Biochemist: The target is a DUF3303 domain-containing protein from Chloroflexota: MLFHVTTQHSWETCRGRMREGLDPHSQPPSEMYRWVEGNNDVKVLCAWEHPSAQRYYAIVEADEYESVVELFNPRMRLMWVGDIDILPVDDIVSRRKDSGDWGQ

The starting nanobody, numbered sequentially, is: QVQLQESGGGLVQPGGSLTLSCAASGYTGRIDAMGWFRQAPGKENEGVAAIFTFSGRTTYADSVKGRFTISRDNAKDTVYLRMNSLKPEDTAIYYCASLVKTDRPFHLSTYWGQGTQVTVSS

Structure prediction before any mutation:
């Protein structure tokens, strides 16, 4: 299954004074964006960081929603600072191409 | 209205042990994960450990593997962090955090406790 993952930093859950400690750019280079490597259960296909570092977007492949939740482990502390949406999605670009209607 | 309350912090000598606990209340959706984070003065917030509700799997920072153990009592919605072989570098405020399913489909919110101080020194 494909999932569209959005994370949004939230002032209320971040408690302001801790925000800089949860900024991904404050992490050692070896931990920067480590989550995009996925794991045995979750393949990260695409990922983007908004320039403000307050939002992240990804397309991931996994068998179940719960596997995607487990991607958010302690090393991905930035994902624990707000709202997380993990929506099952379909690839409509591939559907358009597979239908034979592309470019028509 | 979700509340996380840490307890069990204190002063301990190097090589000593402490167990932290975190009780969750006031949530309306399922708690999908609970974890511990720490922040030392002048340093970045660091993820320490997490436990996932569905699988029971645990994860640890490399700096604490083999010394710290996270566990959860699902009947009490309480998570524990057993810390052994404590070092001065473990001195920090320890925060409990949770990922809680909301009433919006496919949505999680995060919640943090107020923190408990752990000090490792002679």
């Amino acid at each position: 299954m494909l999932f569209h993952v959005t994370t949004q930093h939230s002032w209320e859950t971040c408690r302001g004074r801790m925000r800089e400690g949860l900024d991904p750019h404050s992490q050692p280079p070896s931990e920067m964006y480590r989550w995009v490597e996925g794991n045995n259960d979750v393949k990260v296909l695409c990922a983007w960081e908004h320039p403000s570092a307050q939002r992240y977007y990804a397309i991931v492949e996994a068998d179940e929603y719960e596997s995607v939740v487990e991607l958010f482990n302690p090393r991905m502390r930035l994902m624990w600072v707000g709202d997380i949406d993990i929506l099952p999605v379909d690839d409509i670009v591939s559907r358009r191409k597979d239908s034979g209607d592309w470019g028509q | 209205q979700v509340q996380l309350q840490e307890s069990g912090g204190g002063l301990v000598q190097p090589g000593g042990s402490l167990t932290l606990s975190c009780a969750a209340s006031g949530y309306t959706g399922r708690i999908d994960a609970m974890g511990w984070f720490r922040q030392a003065p002048g340093k970045e917030n660091e993820g320490v450990a997490a436990i996932f509700t569905f699988s029971g799997r645990t994860t640890y920072a490399d700096s604490v593997k083999g010394r710290f153990t996270i566990s959860r009592d699902n009947a009490k919605d309480t998570v524990y962090l057993r810390m052994n072989s404590l070092k001065p570098e473990d001195t920090a405020i320890y925060y409990c955090a949770s990922l809680v399913k909301t009433d919006r489909p496919f949505h999680l919110s995060t919640y943090w406790g107020q923190g408990t101080q752990v000090t490792v020194s002679s």

Structural biologist: All structures and outcomes here are computed, so they are predictions of binding rather than measurements.

Biochemist: What does the nanobody variant T59Y/S109R do? T59 in CDR2 touches target N73, and S109 in CDR3 hydrogen-bonds to target D83.

Structural biologist: It is a better predicted binder and becomes the reference. Y59 spans target N73, P74 and R75, while R109 forms a salt bridge with D83. Either the broader contact or the charge pairing could be responsible.

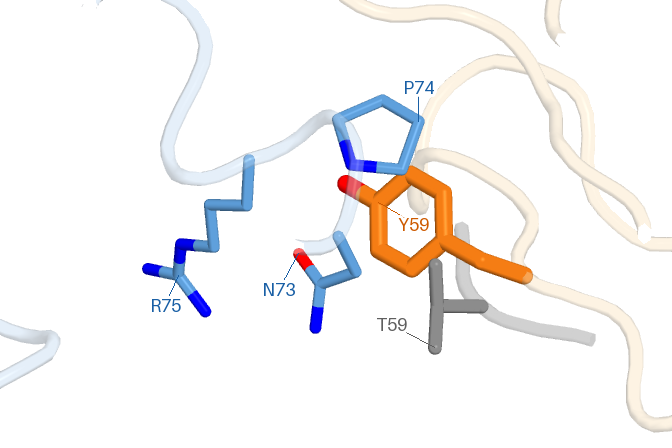
T59Y beside target N73, P74 and R75, with the old side chain gray, the new one orange and target residues blue. Here and below, any dashes link polar atoms that lie close in one sampled model; some don't hold up in repeat predictions, and the text doesn't count them.

Biochemist: And R57L/Y59N? R57 in CDR2 pairs with target D41 and E70, and Y59 covers that three-residue stretch.

Structural biologist: Predicted affinity falls. L57 touches E70 but cannot form salt bridges, and N59 misses R75. Both losses may matter.

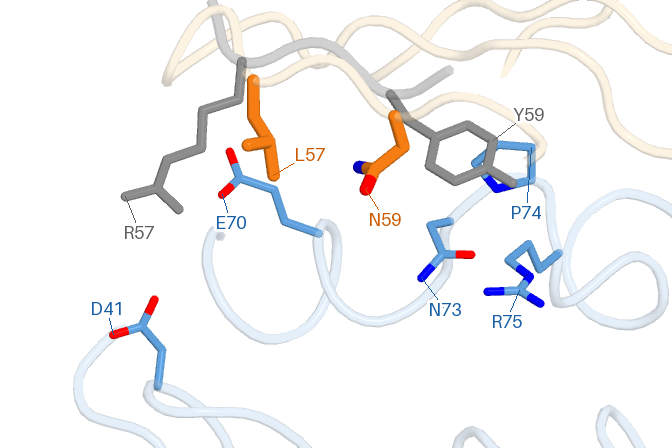
R57L/Y59N with target D41, E70 and N73 to R75.

Biochemist: What about Y59L/T110S, replacing the same tyrosine? T110 in CDR3 lies against target W80 and hydrogen-bonds to T13 and G82.

Structural biologist: It ranks lower. S110 holds on to W80 and G82 but loses T13, while L59 falls short of R75. The missing ring is one possible cause.

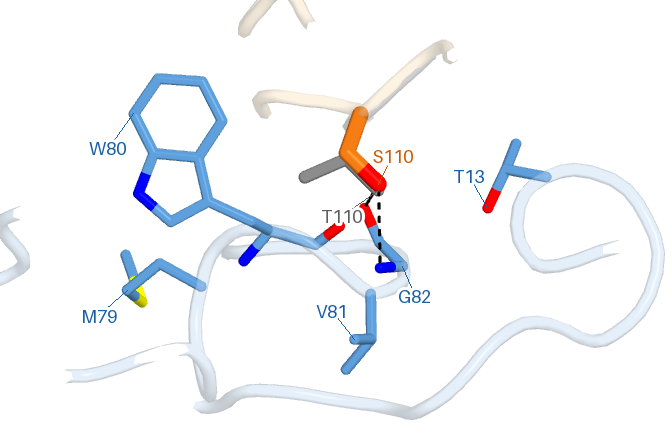
T110S with target T13 and M79 to G82.

Biochemist: A33 in CDR1 rests on target W80. How does A33H fare?

Structural biologist: It is a poorer predicted binder. H33 meets target V69 instead, and nanobody A50 also loses W80. A ring may be too bulky here.

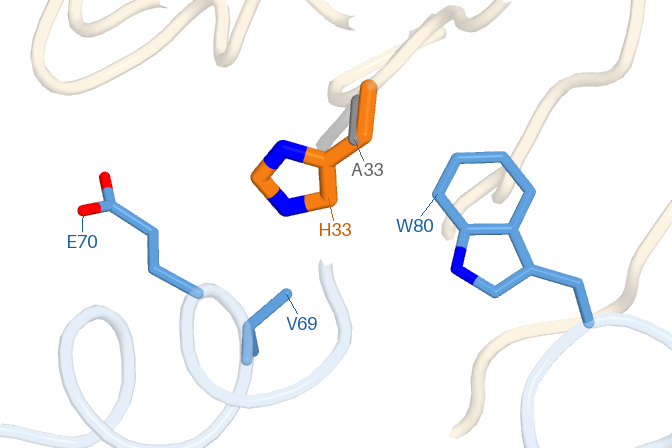
A33H with target V69, E70 and W80.

Biochemist: A97 in CDR3 also touches target W80. What happens with A97D?

Structural biologist: The ranking holds about level. The nanobody shifts and D97 pairs with target R77, perhaps offsetting the W80 contacts lost by nanobody A33, F37 and A50.

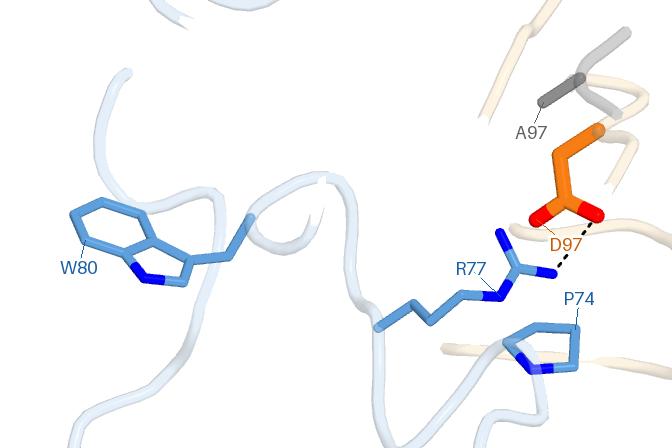
A97D with target P74, R77 and W80.

Biochemist: And A97S, at that same W80 contact?

Structural biologist: Predicted affinity hardly moves. Serine still touches W80, so a small polar group seems tolerated.

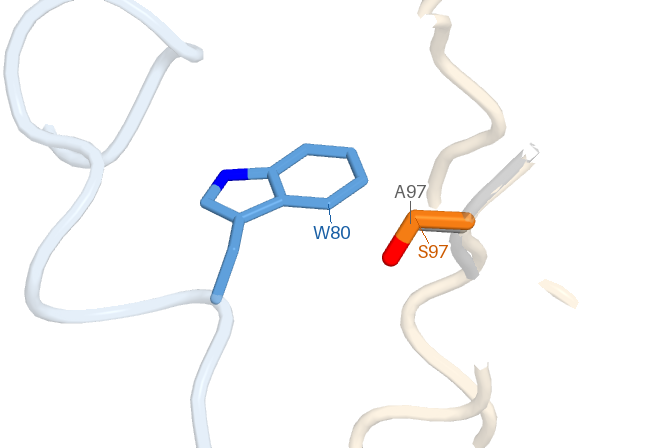
A97S beside target W80.

Biochemist: How about L99F/T110R? Both CDR3 residues contact target W80, and T110 also bonds to T13 and G82.

Structural biologist: This variant ranks lower. F99 moves to target M79 and I84, R110 bonds to the target backbone from M79 to V81, and nanobody A33 and A50 lose W80. The added bulk may disturb the fit around that tryptophan.

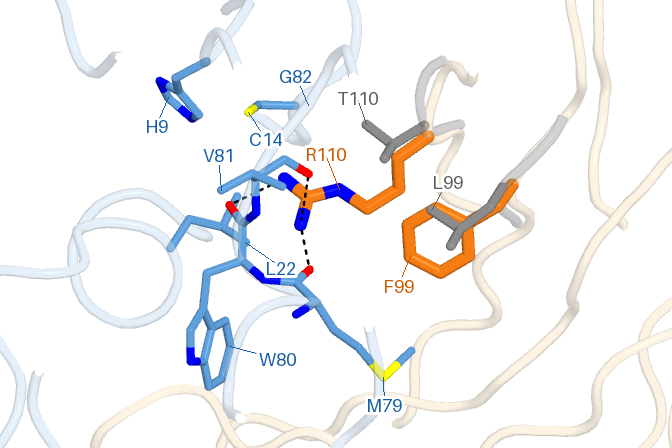
L99F/T110R with target H9, C14, L22 and M79 to G82.

Biochemist: G35 in CDR1 only grazes target W80. What does G35K do?

Structural biologist: Predicted affinity falls sharply. K35 reaches target M76 and W80, but the nanobody shifts, and its A50 leaves target P74 and W80. There is probably no room for a long, charged side chain.

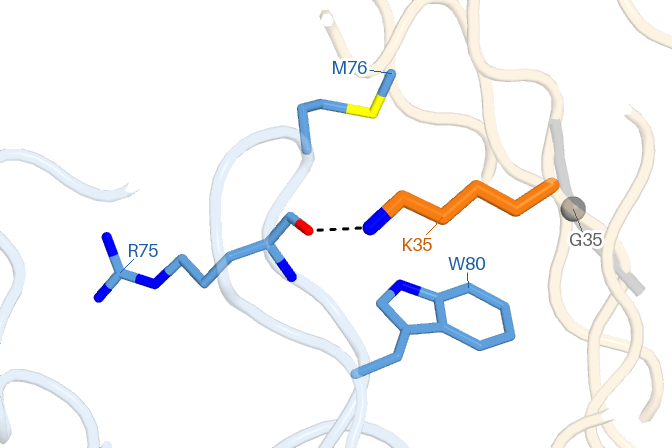
G35K with target R75, M76 and W80.

Biochemist: And K101R/L108I in CDR3? K101 touches target Y65, while L108 touches V69 and pairs backbones with I84.

Structural biologist: It ranks about the same. Both replacements keep those contacts, as their similar chemistry would suggest.

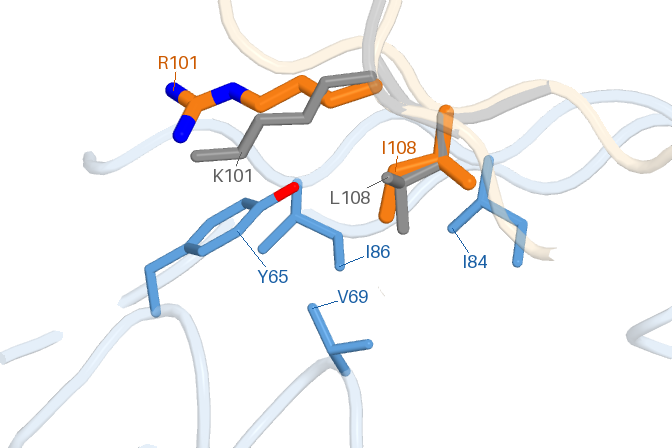
K101R/L108I with target Y65, V69, I84 and I86.

Biochemist: What of T110P, given the threonine's hydrogen bonds to target T13 and G82?

Structural biologist: Predicted binding is essentially unchanged. Proline loses those bonds but lies against target W80 and G82, and nanobody L99 gains target M79. Packing may compensate.

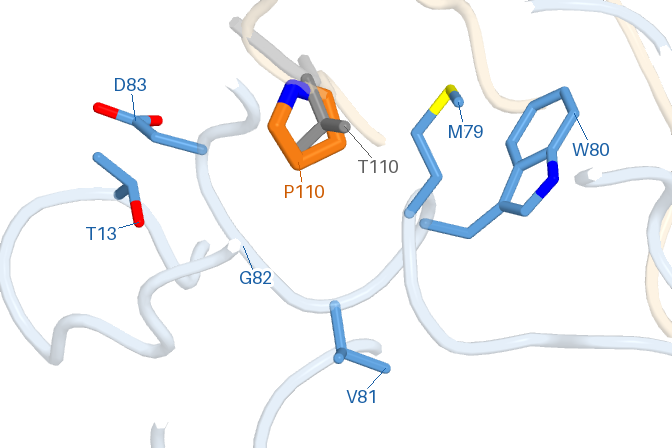
T110P with target T13 and M79 to D83.

Biochemist: How does A33V/S98M do? A33 contacts target W80, which S98 in CDR3 only brushes.

Structural biologist: It is level with the reference. V33 keeps W80, unlike the larger histidine, and M98 still scarcely reaches it. Gains and losses elsewhere may cancel.

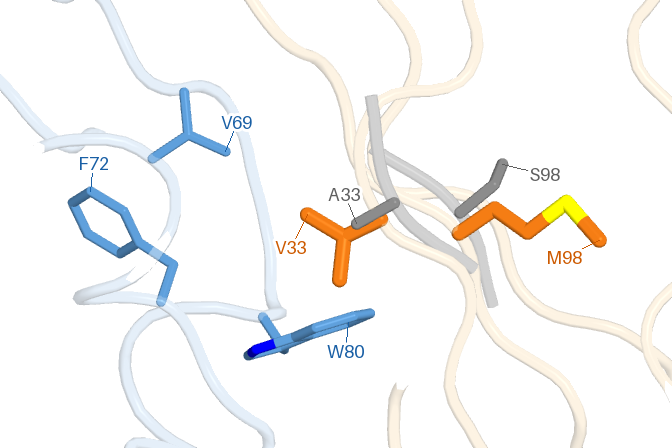
A33V/S98M with target V69, F72 and W80.

Biochemist: And G35S/Y59I? The glycine skims target W80, and the tyrosine spans N73 to R75.

Structural biologist: That gives a poorer predicted binder. S35 meets W80 as nanobody A50 loses it, and I59 misses R75. Crowding, shorter reach or both could explain it.

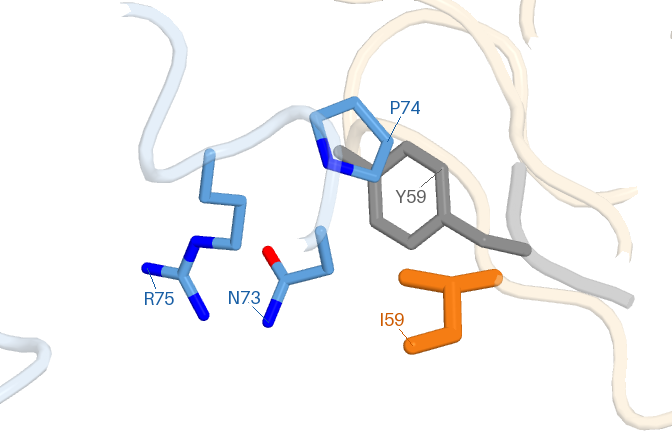
Y59I with target N73, P74 and R75.

Biochemist: R30 in CDR1 starts out salt-bridged to target E66. What about R30N?

Structural biologist: The ranking barely changes. N30 has no lasting target contact, so that bridge apparently contributes little.

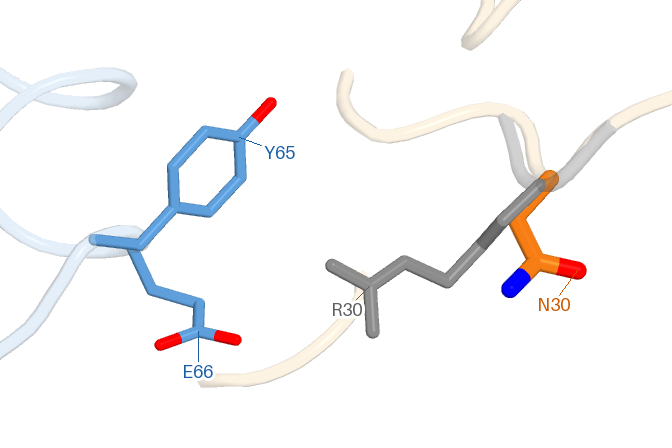
R30N with target Y65 and E66.

Biochemist: What comes of F52L/Y59L? These CDR2 rings cover target V69, E70 and N73, and N73 to R75, respectively.

Structural biologist: It ranks far lower. L52 retains only E70, L59 misses R75, and nanobody L108 loses V69. The drop exceeds that of Y59L/T110S, suggesting that F52's broad face matters too.

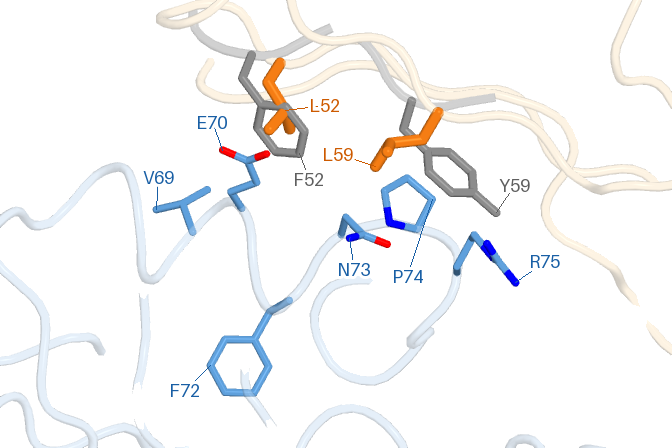
F52L/Y59L with target V69, E70 and F72 to R75.

Biochemist: And R109H, where arginine pairs with target D83?

Structural biologist: Predicted affinity stays about the same. Histidine hydrogen-bonds to D83, so a full charge seems unnecessary. That hints that Y59 drives the gain from T59Y/S109R, without proving it.

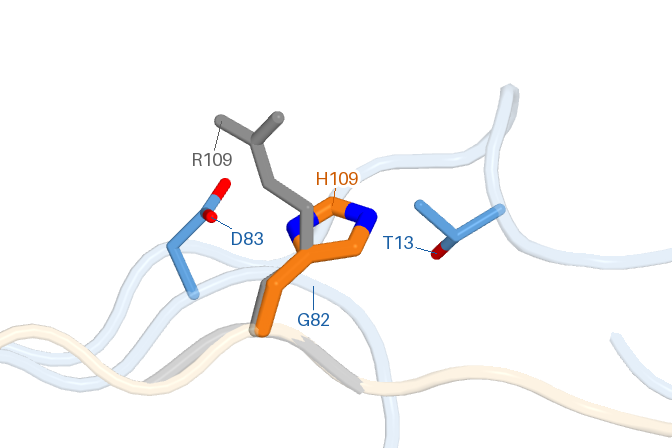
R109H with target T13, G82 and D83.

Biochemist: What about T110V, removing the hydroxyl beside target W80 and G82?

Structural biologist: It ranks much like the reference. Valine contacts target W80, V81 and G82 and keeps the backbone pairing with G82. The hydroxyl looks dispensable.

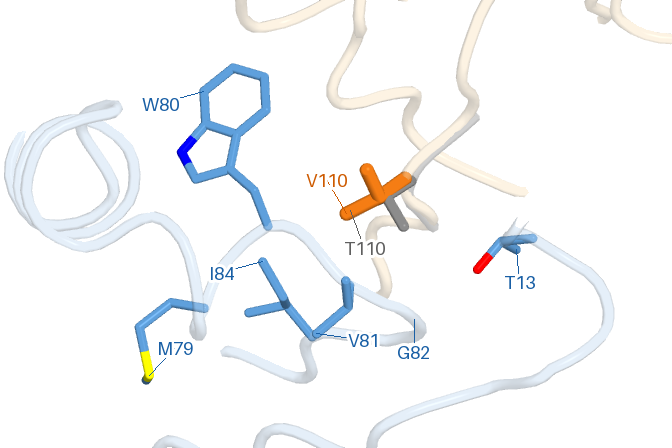
T110V with target T13, M79 to G82 and I84.

Biochemist: How does L99P fare, replacing the leucine against target W80?

Structural biologist: Predicted affinity rises, and this becomes the reference. P99 touches both target M79 and W80, although nanobody H107 loses its hydrogen bond to target D83. The compact ring may fit snugly and stiffen CDR3.

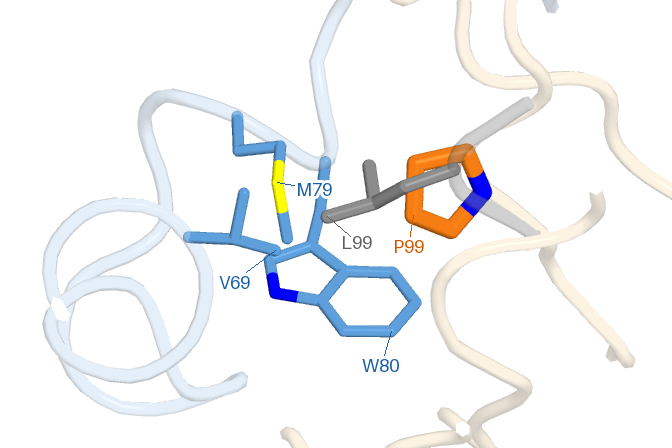
L99P with target V69, M79 and W80.

Biochemist: D32 in CDR1 makes only glancing contact with target Y65 and V69. What does D32H do?

Structural biologist: It ranks higher and is carried forward as the reference. H32 hydrogen-bonds to target E66, though nanobody K101 loses Y65. Replacing a negative charge near a glutamate with a hydrogen-bond donor plausibly helps.

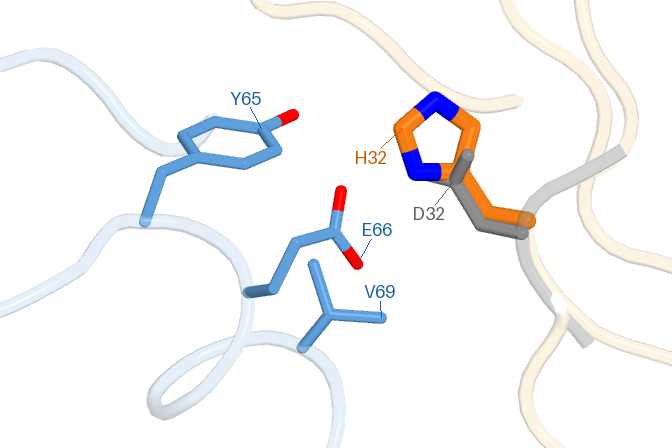
D32H with target Y65, E66 and V69.

Biochemist: And Y59E/H107S? Y59 spans target N73 to R75, and H107 in CDR3 lies against target D83 and D85.

Structural biologist: It is a much poorer predicted binder. E59 keeps only N73, S107 hydrogen-bonds to D85 but leaves D83, and nanobody H32 loses target E66. Losing either ring could contribute.

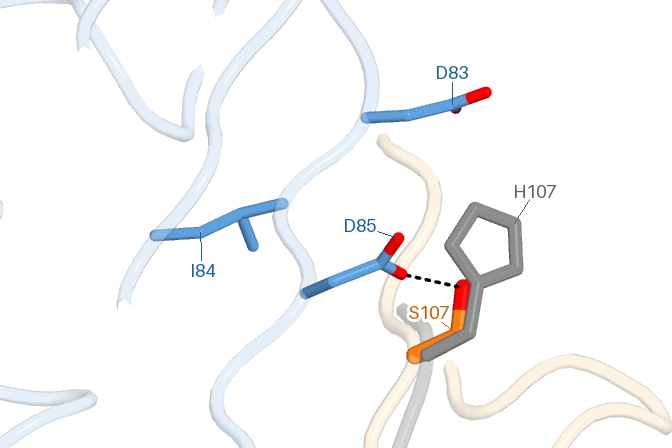
H107S with target D83, I84 and D85.

Biochemist: Which design is best overall?

Structural biologist: The one carrying D32H/T59Y/L99P/S109R, which ranks far above the start and has a confidently predicted interface: QVQLQESGGGLVQPGGSLTLSCAASGYTGRIHAMGWFRQAPGKENEGVAAIFTFSGRTYYADSVKGRFTISRDNAKDTVYLRMNSLKPEDTAIYYCASPVKTDRPFHLRTYWGQGTQVTVSS

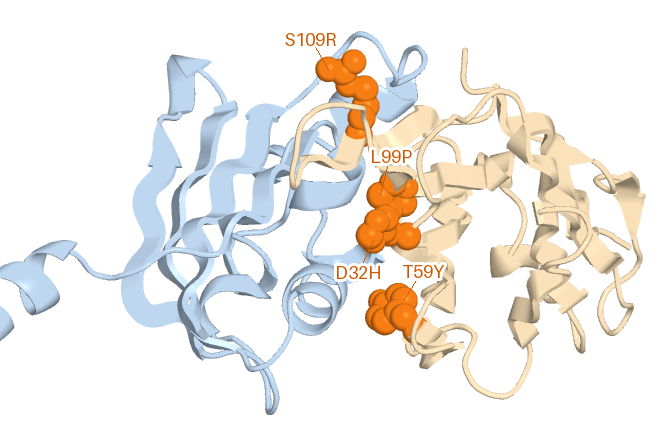
The final complex, with the target pale blue, the nanobody pale orange and side chains that differ from the start as orange spheres.

Biochemist: So what does this target want from a binder?

Structural biologist: The predictions favor a close fit around target W80, with small nanobody residues at 33 and 35, proline at 99, and framework F37 and W112 alongside. CDR3 pairs its backbone with target G82, I84 and I86, while position 110 accepts threonine, valine or proline.

They also favor aromatic rings at nanobody 52 and 59, covering target V69 to R75. Every replacement of Y59 loses R75 and ranks lower, though always alongside a second mutation. The target's acidic residues suit basic or hydrogen-bonding partners: H32 for E66, R57 for D41 and E70, R104 for D85, and arginine or histidine at 109 for D83.

The changes to avoid are large side chains at nanobody 33 or 35, aspartate at 32 and, less certainly, added bulk at 99 and 110 together or the loss of F52, R57, Y59 or H107.